The target is a bacterial dinitrogenase iron-molybdenum cofactor biosynthesis domain-containing protein.

Target sequence: MKVGVVLEDEKGLNGDVCAHFGQCKYFLIADIDNDKKKIININIVPNLAQHGGGGCVAVDEILKHNVTHVIAGGMGMGAQQKFLSAAVKVFGCSGKVQTALDNLMKDSLGGIDPCLDHGKGDECH

Starting nanobody, numbered sequentially along the chain: QVQLQESGGGLVQAGGSLRLSCAASGSLIKFMVVGWYRQAPGKEREQVAGINTDGDTYYADSVKGRFTISRDNDTVYLQMNSLKPEDTAVYYCAADFNDDVPEPDDYLYWGQGTQVTVSS

Here is the predicted structure of the unmutated complex.
Amino acid sequence: MKVGVVLEDEKGLNGDVCAHFGQCKYFLIADIDNDKKKIININIVPNLAQHGGGGCVAVDEILKHNVTHVIAGGMGMGAQQKFLSAAVKVFGCSGKVQTALDNLMKDSLGGIDPCLDHGKGDECH
Amino acid sequence: QVQLQESGGGLVQAGGSLRLSCAASGSLIKFMVVGWYRQAPGKEREQVAGINTDGDTYYADSVKGRFTISRDNDTVYLQMNSLKPEDTAVYYCAADFNDDVPEPDDYLYWGQGTQVTVSS
Repeated sequence: MKVGVVLEDEKGLNGDVCAHFGQCKYFLIADIDNDKKKIININIVPNLAQHGGGGCVAVDEILKHNVTHVIAGGMGMGAQQKFLSAAVKVFGCSGKVQTALDNLMKDSLGGIDPCLDHGKGDECH
Repeated sequence: QVQLQESGGGLVQAGGSLRLSCAASGSLIKFMVVGWYRQAPGKEREQVAGINTDGDTYYADSVKGRFTISRDNDTVYLQMNSLKPEDTAVYYCAADFNDDVPEPDDYLYWGQGTQVTVSS
């Protein structure tokens, strides 16, 4: 299982999940052995989304890392649709990255909410 | 693959001190729980100290008060003071990305070990 987590900062596993999928500068890519419920490896990569597109461009960037699951605090509906079309599962979680990954491994995360109150920045275009 | 590298082993007289160091490839040690283990000939491997990513520490009773585990972003250290001949062993660094202190067979990554020899 390969999990992409949007990062609030450069602190990786020691940091927080970013609230806005399309606005975050970094992804954490975790390789997880789901049978052992263990993190095998991590990689911190820049979100190379540049001008335009917002969340949709960020989807294309994270998909380059062959993720099967994504965790974010919030995500616009356009980005959610793009992940659905790529057969990538999307989960909502705020707070610590390590807690979010632990909860994912325990099947304790729900689906991500539409950004009803703050998600306009995650729209495709 | 994470690779761990120990350093700082050697020969020391009883009552002396050594400092062991453990680093991970890709500067990943700062994201890992780390344990120091030792194995003397004919004995089972035992954990002597551990440190999590928050800096909480564990010590075996046999080394408490003599050994200190610490960390910075790039390295985990084991300061060994008041060394005894009974401390003679190969010392291993073990690391894992999980924040629990795993059992020895649950650690994903192990260094190759460094010899510590305490002469009387």

All structures and binding effects here are model predictions, and none is an experimental finding.

## Round 1: positions 97, 99 and 108

We begin in the binder's CDR3 loop, with valine in place of Phe97 and glutamate in place of both Asp99 and Leu108. The result is a large predicted loss.

In the starting design, Phe97 lies along a target strand from Ile39 to Ile42, Leu108 rests against target Lys38, and Asp99 grazes target Gln98. The variant has no reliable placement on the target. Losing hydrophobic surface is a plausible cause, though we cannot single out one replacement. We keep the starting design.

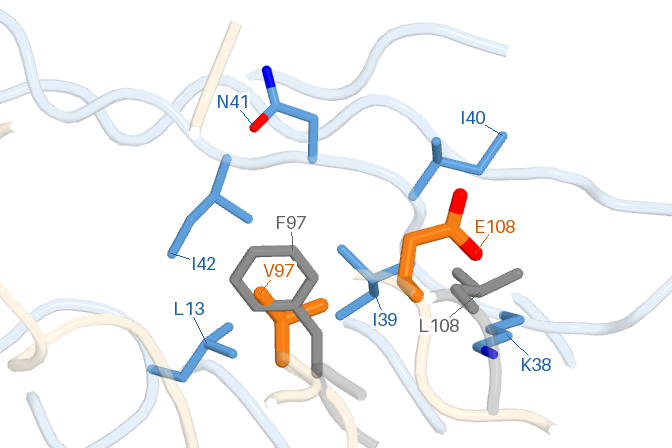
Valine in place of Phe97 and glutamate in place of Leu108 near target Lys38 to Ile42, with old side chains gray, new ones orange and target residues blue. The close-ups each come from a single predicted structure, whose polar contacts are dashed; a bond that most other predictions lack is treated as absent in the text.

## Round 2: positions 31 and 99

Next comes tyrosine in place of Phe31 in CDR1, with glutamine in place of Asp99. This pair is expected to help.

Tyrosine keeps phenylalanine's packing against target Gly12, Leu13, Asn14, Ile42 and Ile44, giving up only Lys11. Gln99 grazes target Gln98 as the aspartate did, and binder Leu108 now packs against target Ile40. A ring with a polar tip may suit a pocket that is part loop and part hydrophobic strand, but either replacement could supply the gain. Both go into the best design so far.

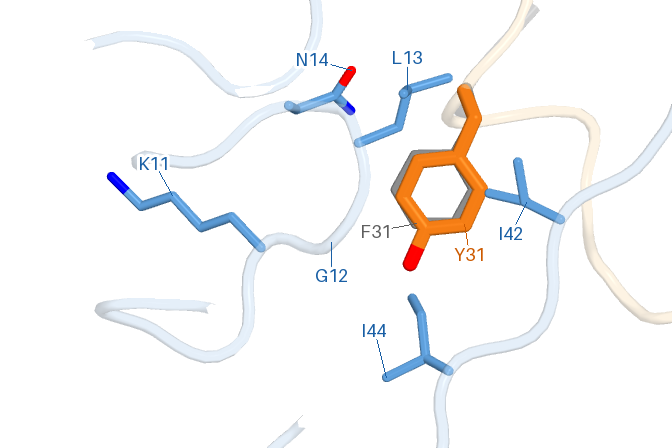
Tyrosine in place of Phe31, with target Lys11 to Asn14, Ile42 and Ile44.

## Round 3: positions 30, 98 and 108

Now the binder has serine in place of Lys30, glutamine in place of Asn98 and asparagine in place of Leu108. Together they are computed to be strongly unfavorable.

Beforehand, Lys30 hydrogen-bonds through its backbone to target Asn14, Asn98 lies against target Lys38 and bonds to the Ile39 backbone, and Leu108 covers target Ile40. Afterward, no dependable complex emerges. A longer amide might misplace the hydrogen bond, and asparagine is a poor partner for isoleucine. None of these is retained.

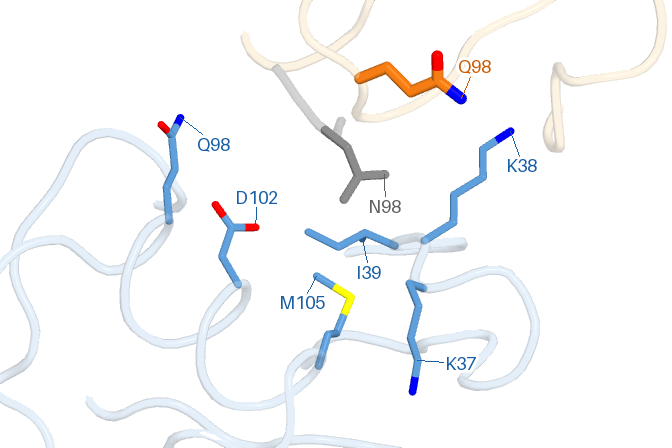
Glutamine in place of binder Asn98, with target Lys37 to Ile39, Gln98, Asp102 and Met105.

## Round 4: position 31

With isoleucine in place of Tyr31 as the only change, the nanobody is expected to be a much weaker binder.

Tyrosine spans the target's Gly12 to Asn14 loop and its Ile42 and Ile44, whereas the isoleucine variant has no well-defined binding position. Hydrophobicity alone is apparently insufficient, and a short, branched side chain probably cannot replace a broad ring. Tyr31 stays.

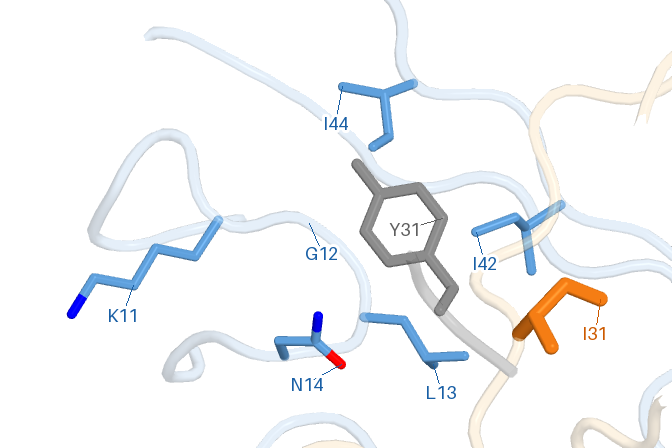
Isoleucine in place of Tyr31, laid onto the earlier pose beside target Lys11 to Asn14, Ile42 and Ile44.

## Round 5: positions 31 and 109

Here we have arginine in place of Tyr31 and phenylalanine in place of Tyr109 in CDR3. The predicted loss is large.

Tyr31 packs between the target's loop and strand, and Tyr109 hydrogen-bonds to the target's Ile40 backbone. With both replaced, the docking becomes uncertain. Arginine would bring charge to a largely hydrophobic pocket, and phenylalanine lacks a hydroxyl, but this round cannot separate those effects. Both tyrosines remain.

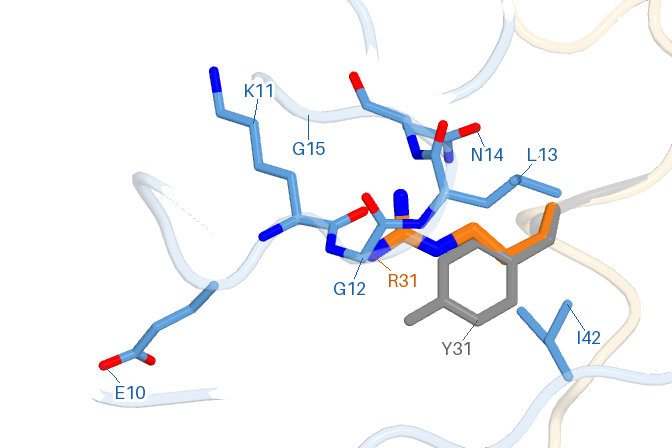
Arginine in place of Tyr31, laid onto the earlier pose near target Glu10 to Gly15 and Ile42.

## Round 6: positions 30 and 99

This variant carries alanine in place of Lys30 and glutamate in place of Gln99. The combination is expected to hurt.

The backbone bond from position 30 to target Asn14 survives, and position 99 still brushes target Gln98. Binder Tyr31 even gains contact with target Lys11. The contacts do not explain the loss, although both replacements make the binder more negative, which may matter. We set them aside.

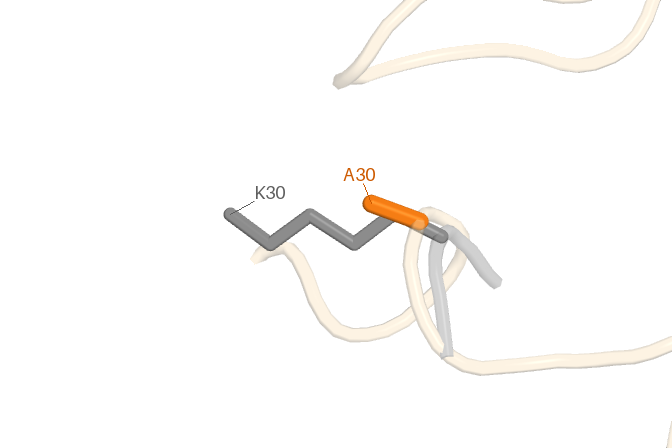
Alanine in place of Lys30, with no target residue close enough to be drawn.

## Round 7: positions 30, 102 and 108

Consider proline in place of Lys30, leucine in place of Pro102 and aspartate in place of Leu108. This set is computed to be highly unfavorable.

Binder Pro102 has no lasting target contact, but Lys30 bonds to target Asn14 and Leu108 packs against target Ile40. The variant cannot be placed with confidence. Proline constrains the backbone and lacks its amide hydrogen, while aspartate removes a hydrophobic partner for Ile40, so there are several possible causes. The best design so far is unchanged.

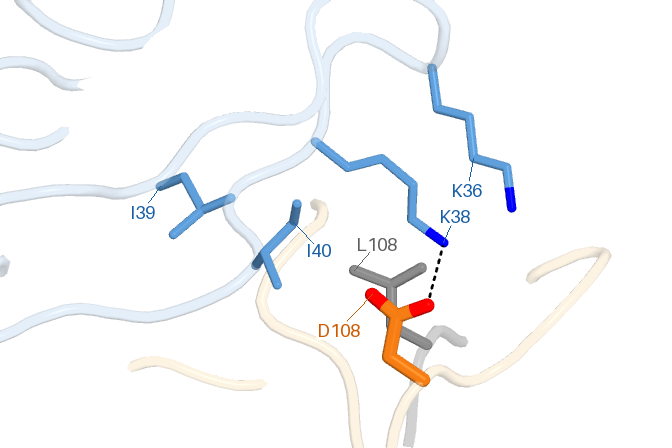
Aspartate in place of Leu108, with target Lys36 and Lys38 to Ile40.

## Round 8: position 109

Phenylalanine in place of Tyr109, this time by itself, gives a predicted gain.

The hydrogen bond to the target's Ile40 backbone gives way to packing against that same residue, and binder Asp96 gains packing against target Lys38. Nonpolar contact seems to serve Ile40 better than the hydroxyl does. This also points to arginine at 31 as the likely problem in round 5. We carry Phe109 forward.

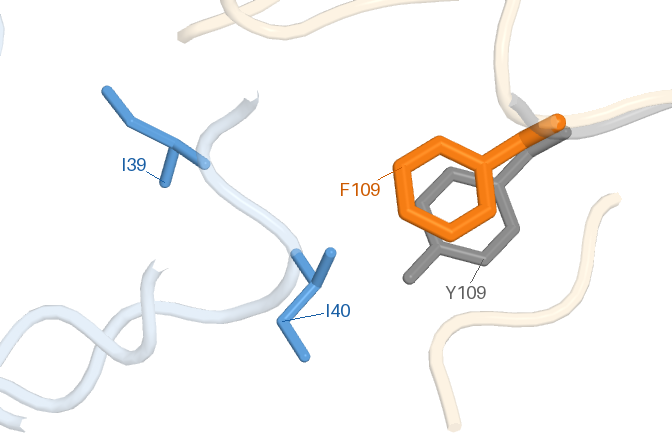
Phenylalanine in place of Tyr109, beside target Ile39 and Ile40.

## Round 9: positions 28 and 98

We turn to isoleucine in place of Leu28 in CDR1 and aspartate in place of Asn98. These are expected to hurt considerably.

Leu28 packs against target Ile42, whereas isoleucine only skims Asn41 and Ile42. Binder Asn98 lightly touches target Lys37 to Ile39, Gln98, Asp102 and Met105, but aspartate keeps just a glancing contact with Lys38. Binder Asp96 loses its packing with that lysine, Asp106 loses its backbone bond to it, and Phe97 loses a backbone bond to target Gln98. Altered branching and an acid with no side-chain hydrogen to donate could each loosen the fit. Neither is kept.

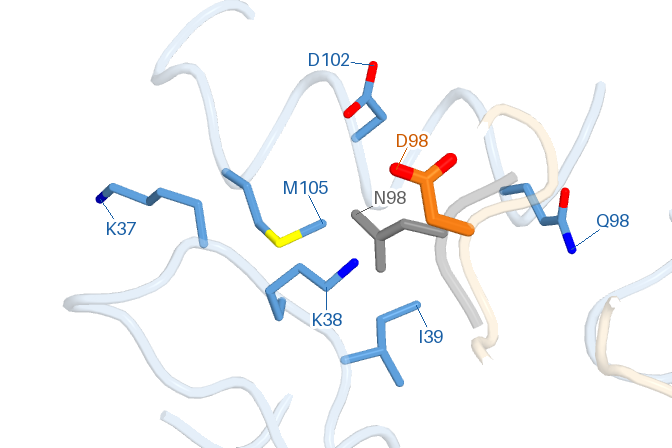
Aspartate in place of binder Asn98, with target Lys37 to Ile39, Gln98, Asp102 and Met105.

## Round 10: position 56

In CDR2, serine in place of Asp56 leaves predicted binding about the same.

Neither side chain makes a persistent contact with the target, which probably explains the indifference. Asp56 remains in the best design so far.

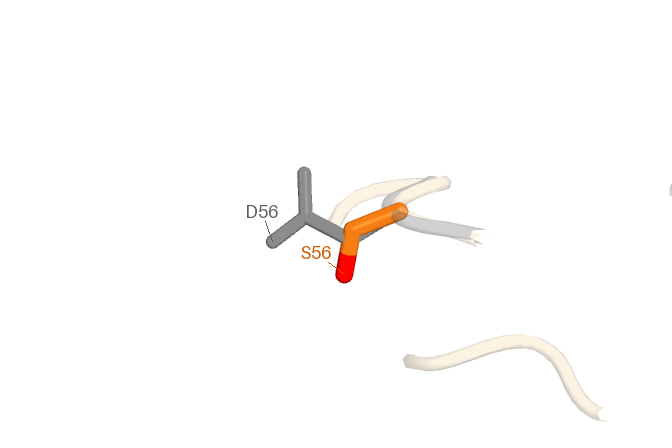
Serine in place of Asp56, with no target residue near enough to show.

## Round 11: positions 106 and 108

Take leucine in place of Asp106 and alanine in place of Leu108. This design is expected to be a weaker binder.

Position 106 keeps its backbone hydrogen bond to target Lys38, but alanine loses leucine's contact with target Ile40. The missing packing is a likely contributor, as is removing an acid beside a lysine. We keep Asp106 and Leu108.

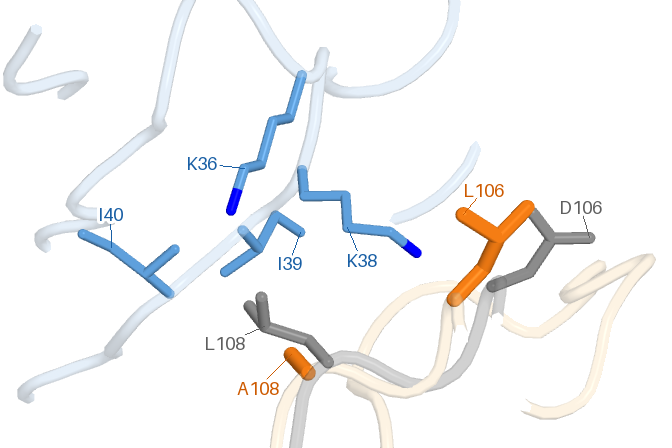
Alanine in place of Leu108 and leucine in place of Asp106, with target Lys36 and Lys38 to Ile40.

## Round 12: position 100

Glycine in place of Asp100, in CDR3, is computed to be roughly neutral.

Neither residue holds a steady contact with the target. Binder Gln99 gains packing against target Gln98 while Phe97 loses it against target Asn41, and these shifts may cancel. The replacement is not adopted in this round.

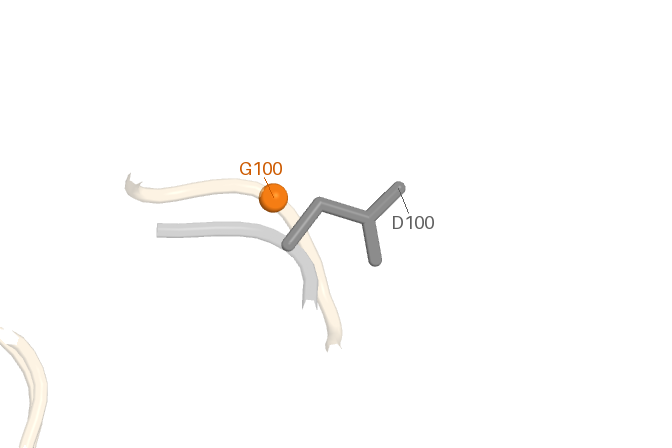
Glycine in place of Asp100, with no target residue within drawing range.

## Round 13: position 31

Threonine in place of Tyr31 brings a large predicted loss.

Where tyrosine covers the target's Gly12 to Asn14 loop, Ile42 and Ile44, threonine leaves the binder without a credible docked position. A hydroxyl without the ring apparently will not do. Of the residues tried here, only phenylalanine and tyrosine support a well-defined complex, and Tyr31 stays.

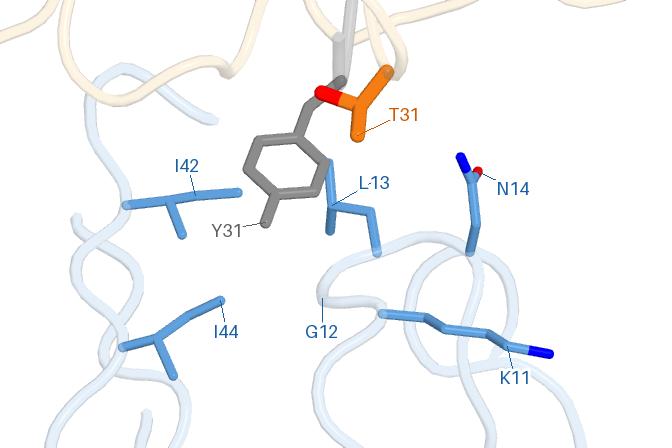
Threonine in place of Tyr31, with target Lys11 to Asn14, Ile42 and Ile44.

## Round 14: positions 56, 100 and 104

Now we combine serine in place of Asp56, glycine in place of Asp100 and arginine in place of Pro104 in CDR3. The trio is computed to be favorable.

None of the old residues touches the target consistently, and neither do Ser56 and Gly100. Arg104 sits near target Lys38, a meeting of like charges that does not itself explain a gain. Elsewhere, binder Asp106 gains a salt bridge to Lys38, Asn98 packs against that lysine, and Gln99 packs against target Gln98.

Replacing proline and adding glycine may let the loop settle differently. The replacements at 56 and 100 are each neutral alone, which points toward position 104 or a joint effect. All three enter the best design so far.

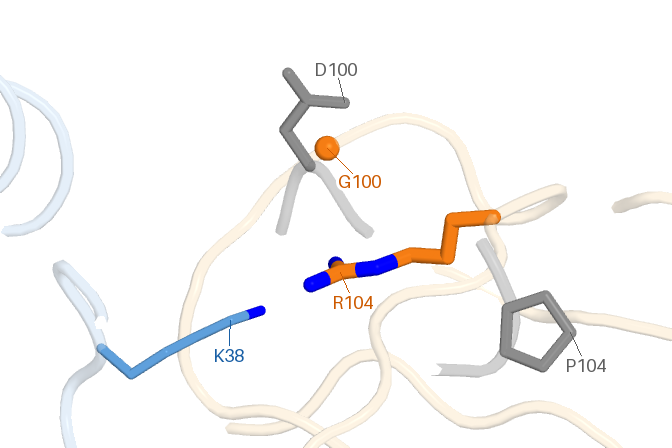
Arginine in place of Pro104 and glycine in place of Asp100 near target Lys38, with the old binder laid onto the new pose.

## Round 15: position 108

On its own, aspartate in place of Leu108 is expected to hurt a great deal.

Aspartate forms salt bridges with target Lys36 and Lys38 and packs against the latter. However, leucine's packing against target Ile40 disappears, as does the bond from binder Asn98 to the target's Lys37 backbone. Exposed salt bridges apparently cannot repay that cost, a reading consistent with the predicted losses of every variant lacking Leu108. The leucine stays.

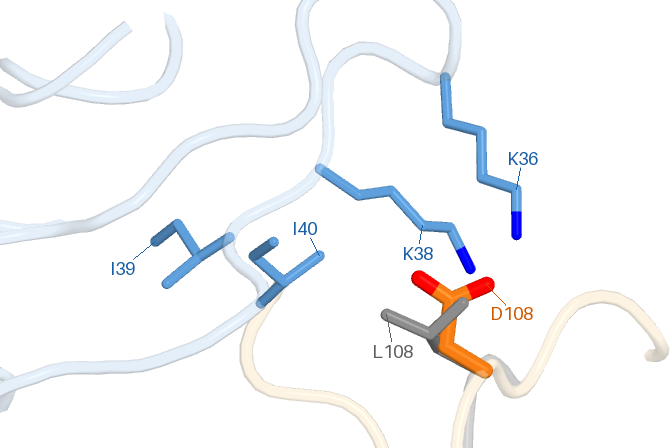
Aspartate in place of Leu108, near target Lys36, Lys38, Ile39 and Ile40.

## Round 16: positions 28 and 104

With phenylalanine in place of Leu28 and tyrosine in place of Arg104, we get a predicted loss.

Phe28 still packs against target Ile42, and Tyr104 trades the like-charge encounter for a hydrogen bond to target Lys38. Binder Leu108 also gains contact with Lys38, but Tyr31 loses target Ile44. The bulkier residue at 28 may shift CDR1, although the contacts leave the cause open. Neither replacement is kept.

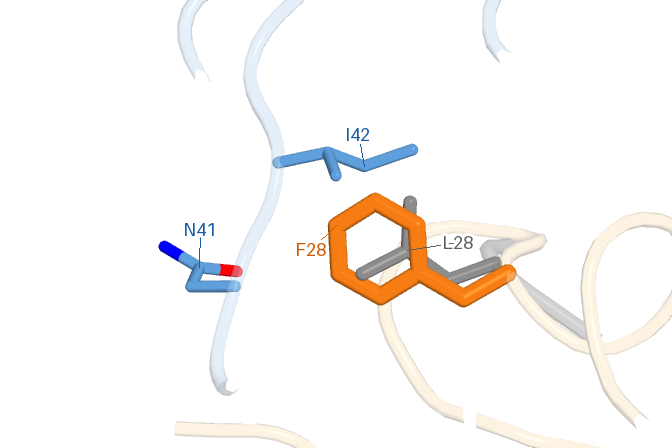
Phenylalanine in place of Leu28, beside target Asn41 and Ile42.

## What this target wants

The best design overall comes from round 14 and carries Tyr31, Ser56, Gln99, Gly100, Arg104 and Phe109. It is expected to be a much stronger binder than the start, with a confidently modelled interface.

Final sequence: QVQLQESGGGLVQAGGSLRLSCAASGSLIKYMVVGWYRQAPGKEREQVAGINTDGSTYYADSVKGRFTISRDNDTVYLQMNSLKPEDTAVYYCAADFNQGVPERDDYLFWGQGTQVTVSS

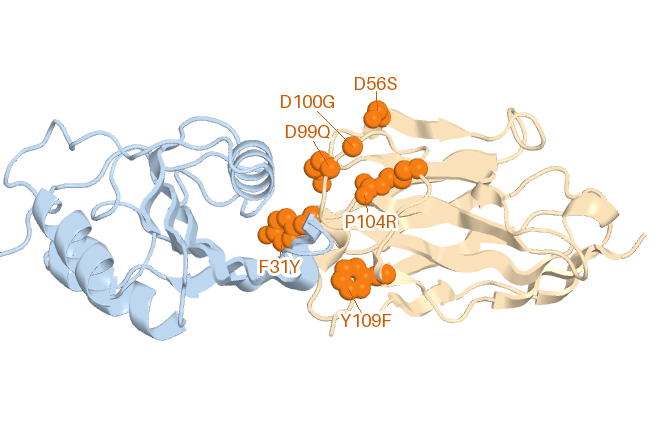
The final complex, with the target pale blue, the binder pale orange and side chains that differ from the start as orange spheres.

The predictions favor hydrophobic coverage of the target's isoleucine-rich strand. That means an aromatic ring at binder position 31, bridging the target's Gly12 to Asn14 loop and its Ile42 and Ile44, with Leu108 and Phe109 against target Ile40. Binder Phe97 lies along the strand and Leu28 meets target Ile42, though neither is tested alone.

Around that core, the favored design uses binder Asp96 and Asp106 for salt bridges to target Lys38, Asn98 for hydrogen bonds to the target's Lys37 and Ile39 backbone, and the Lys30 backbone to engage target Asn14. Ser56, Gly100 and Arg104 are favored as a set.

The predictions argue against nonaromatic residues at 31 and small or polar ones at 108. On this surface, they discourage trading hydrophobic packing for extra polar bonds, even when a target lysine is within reach.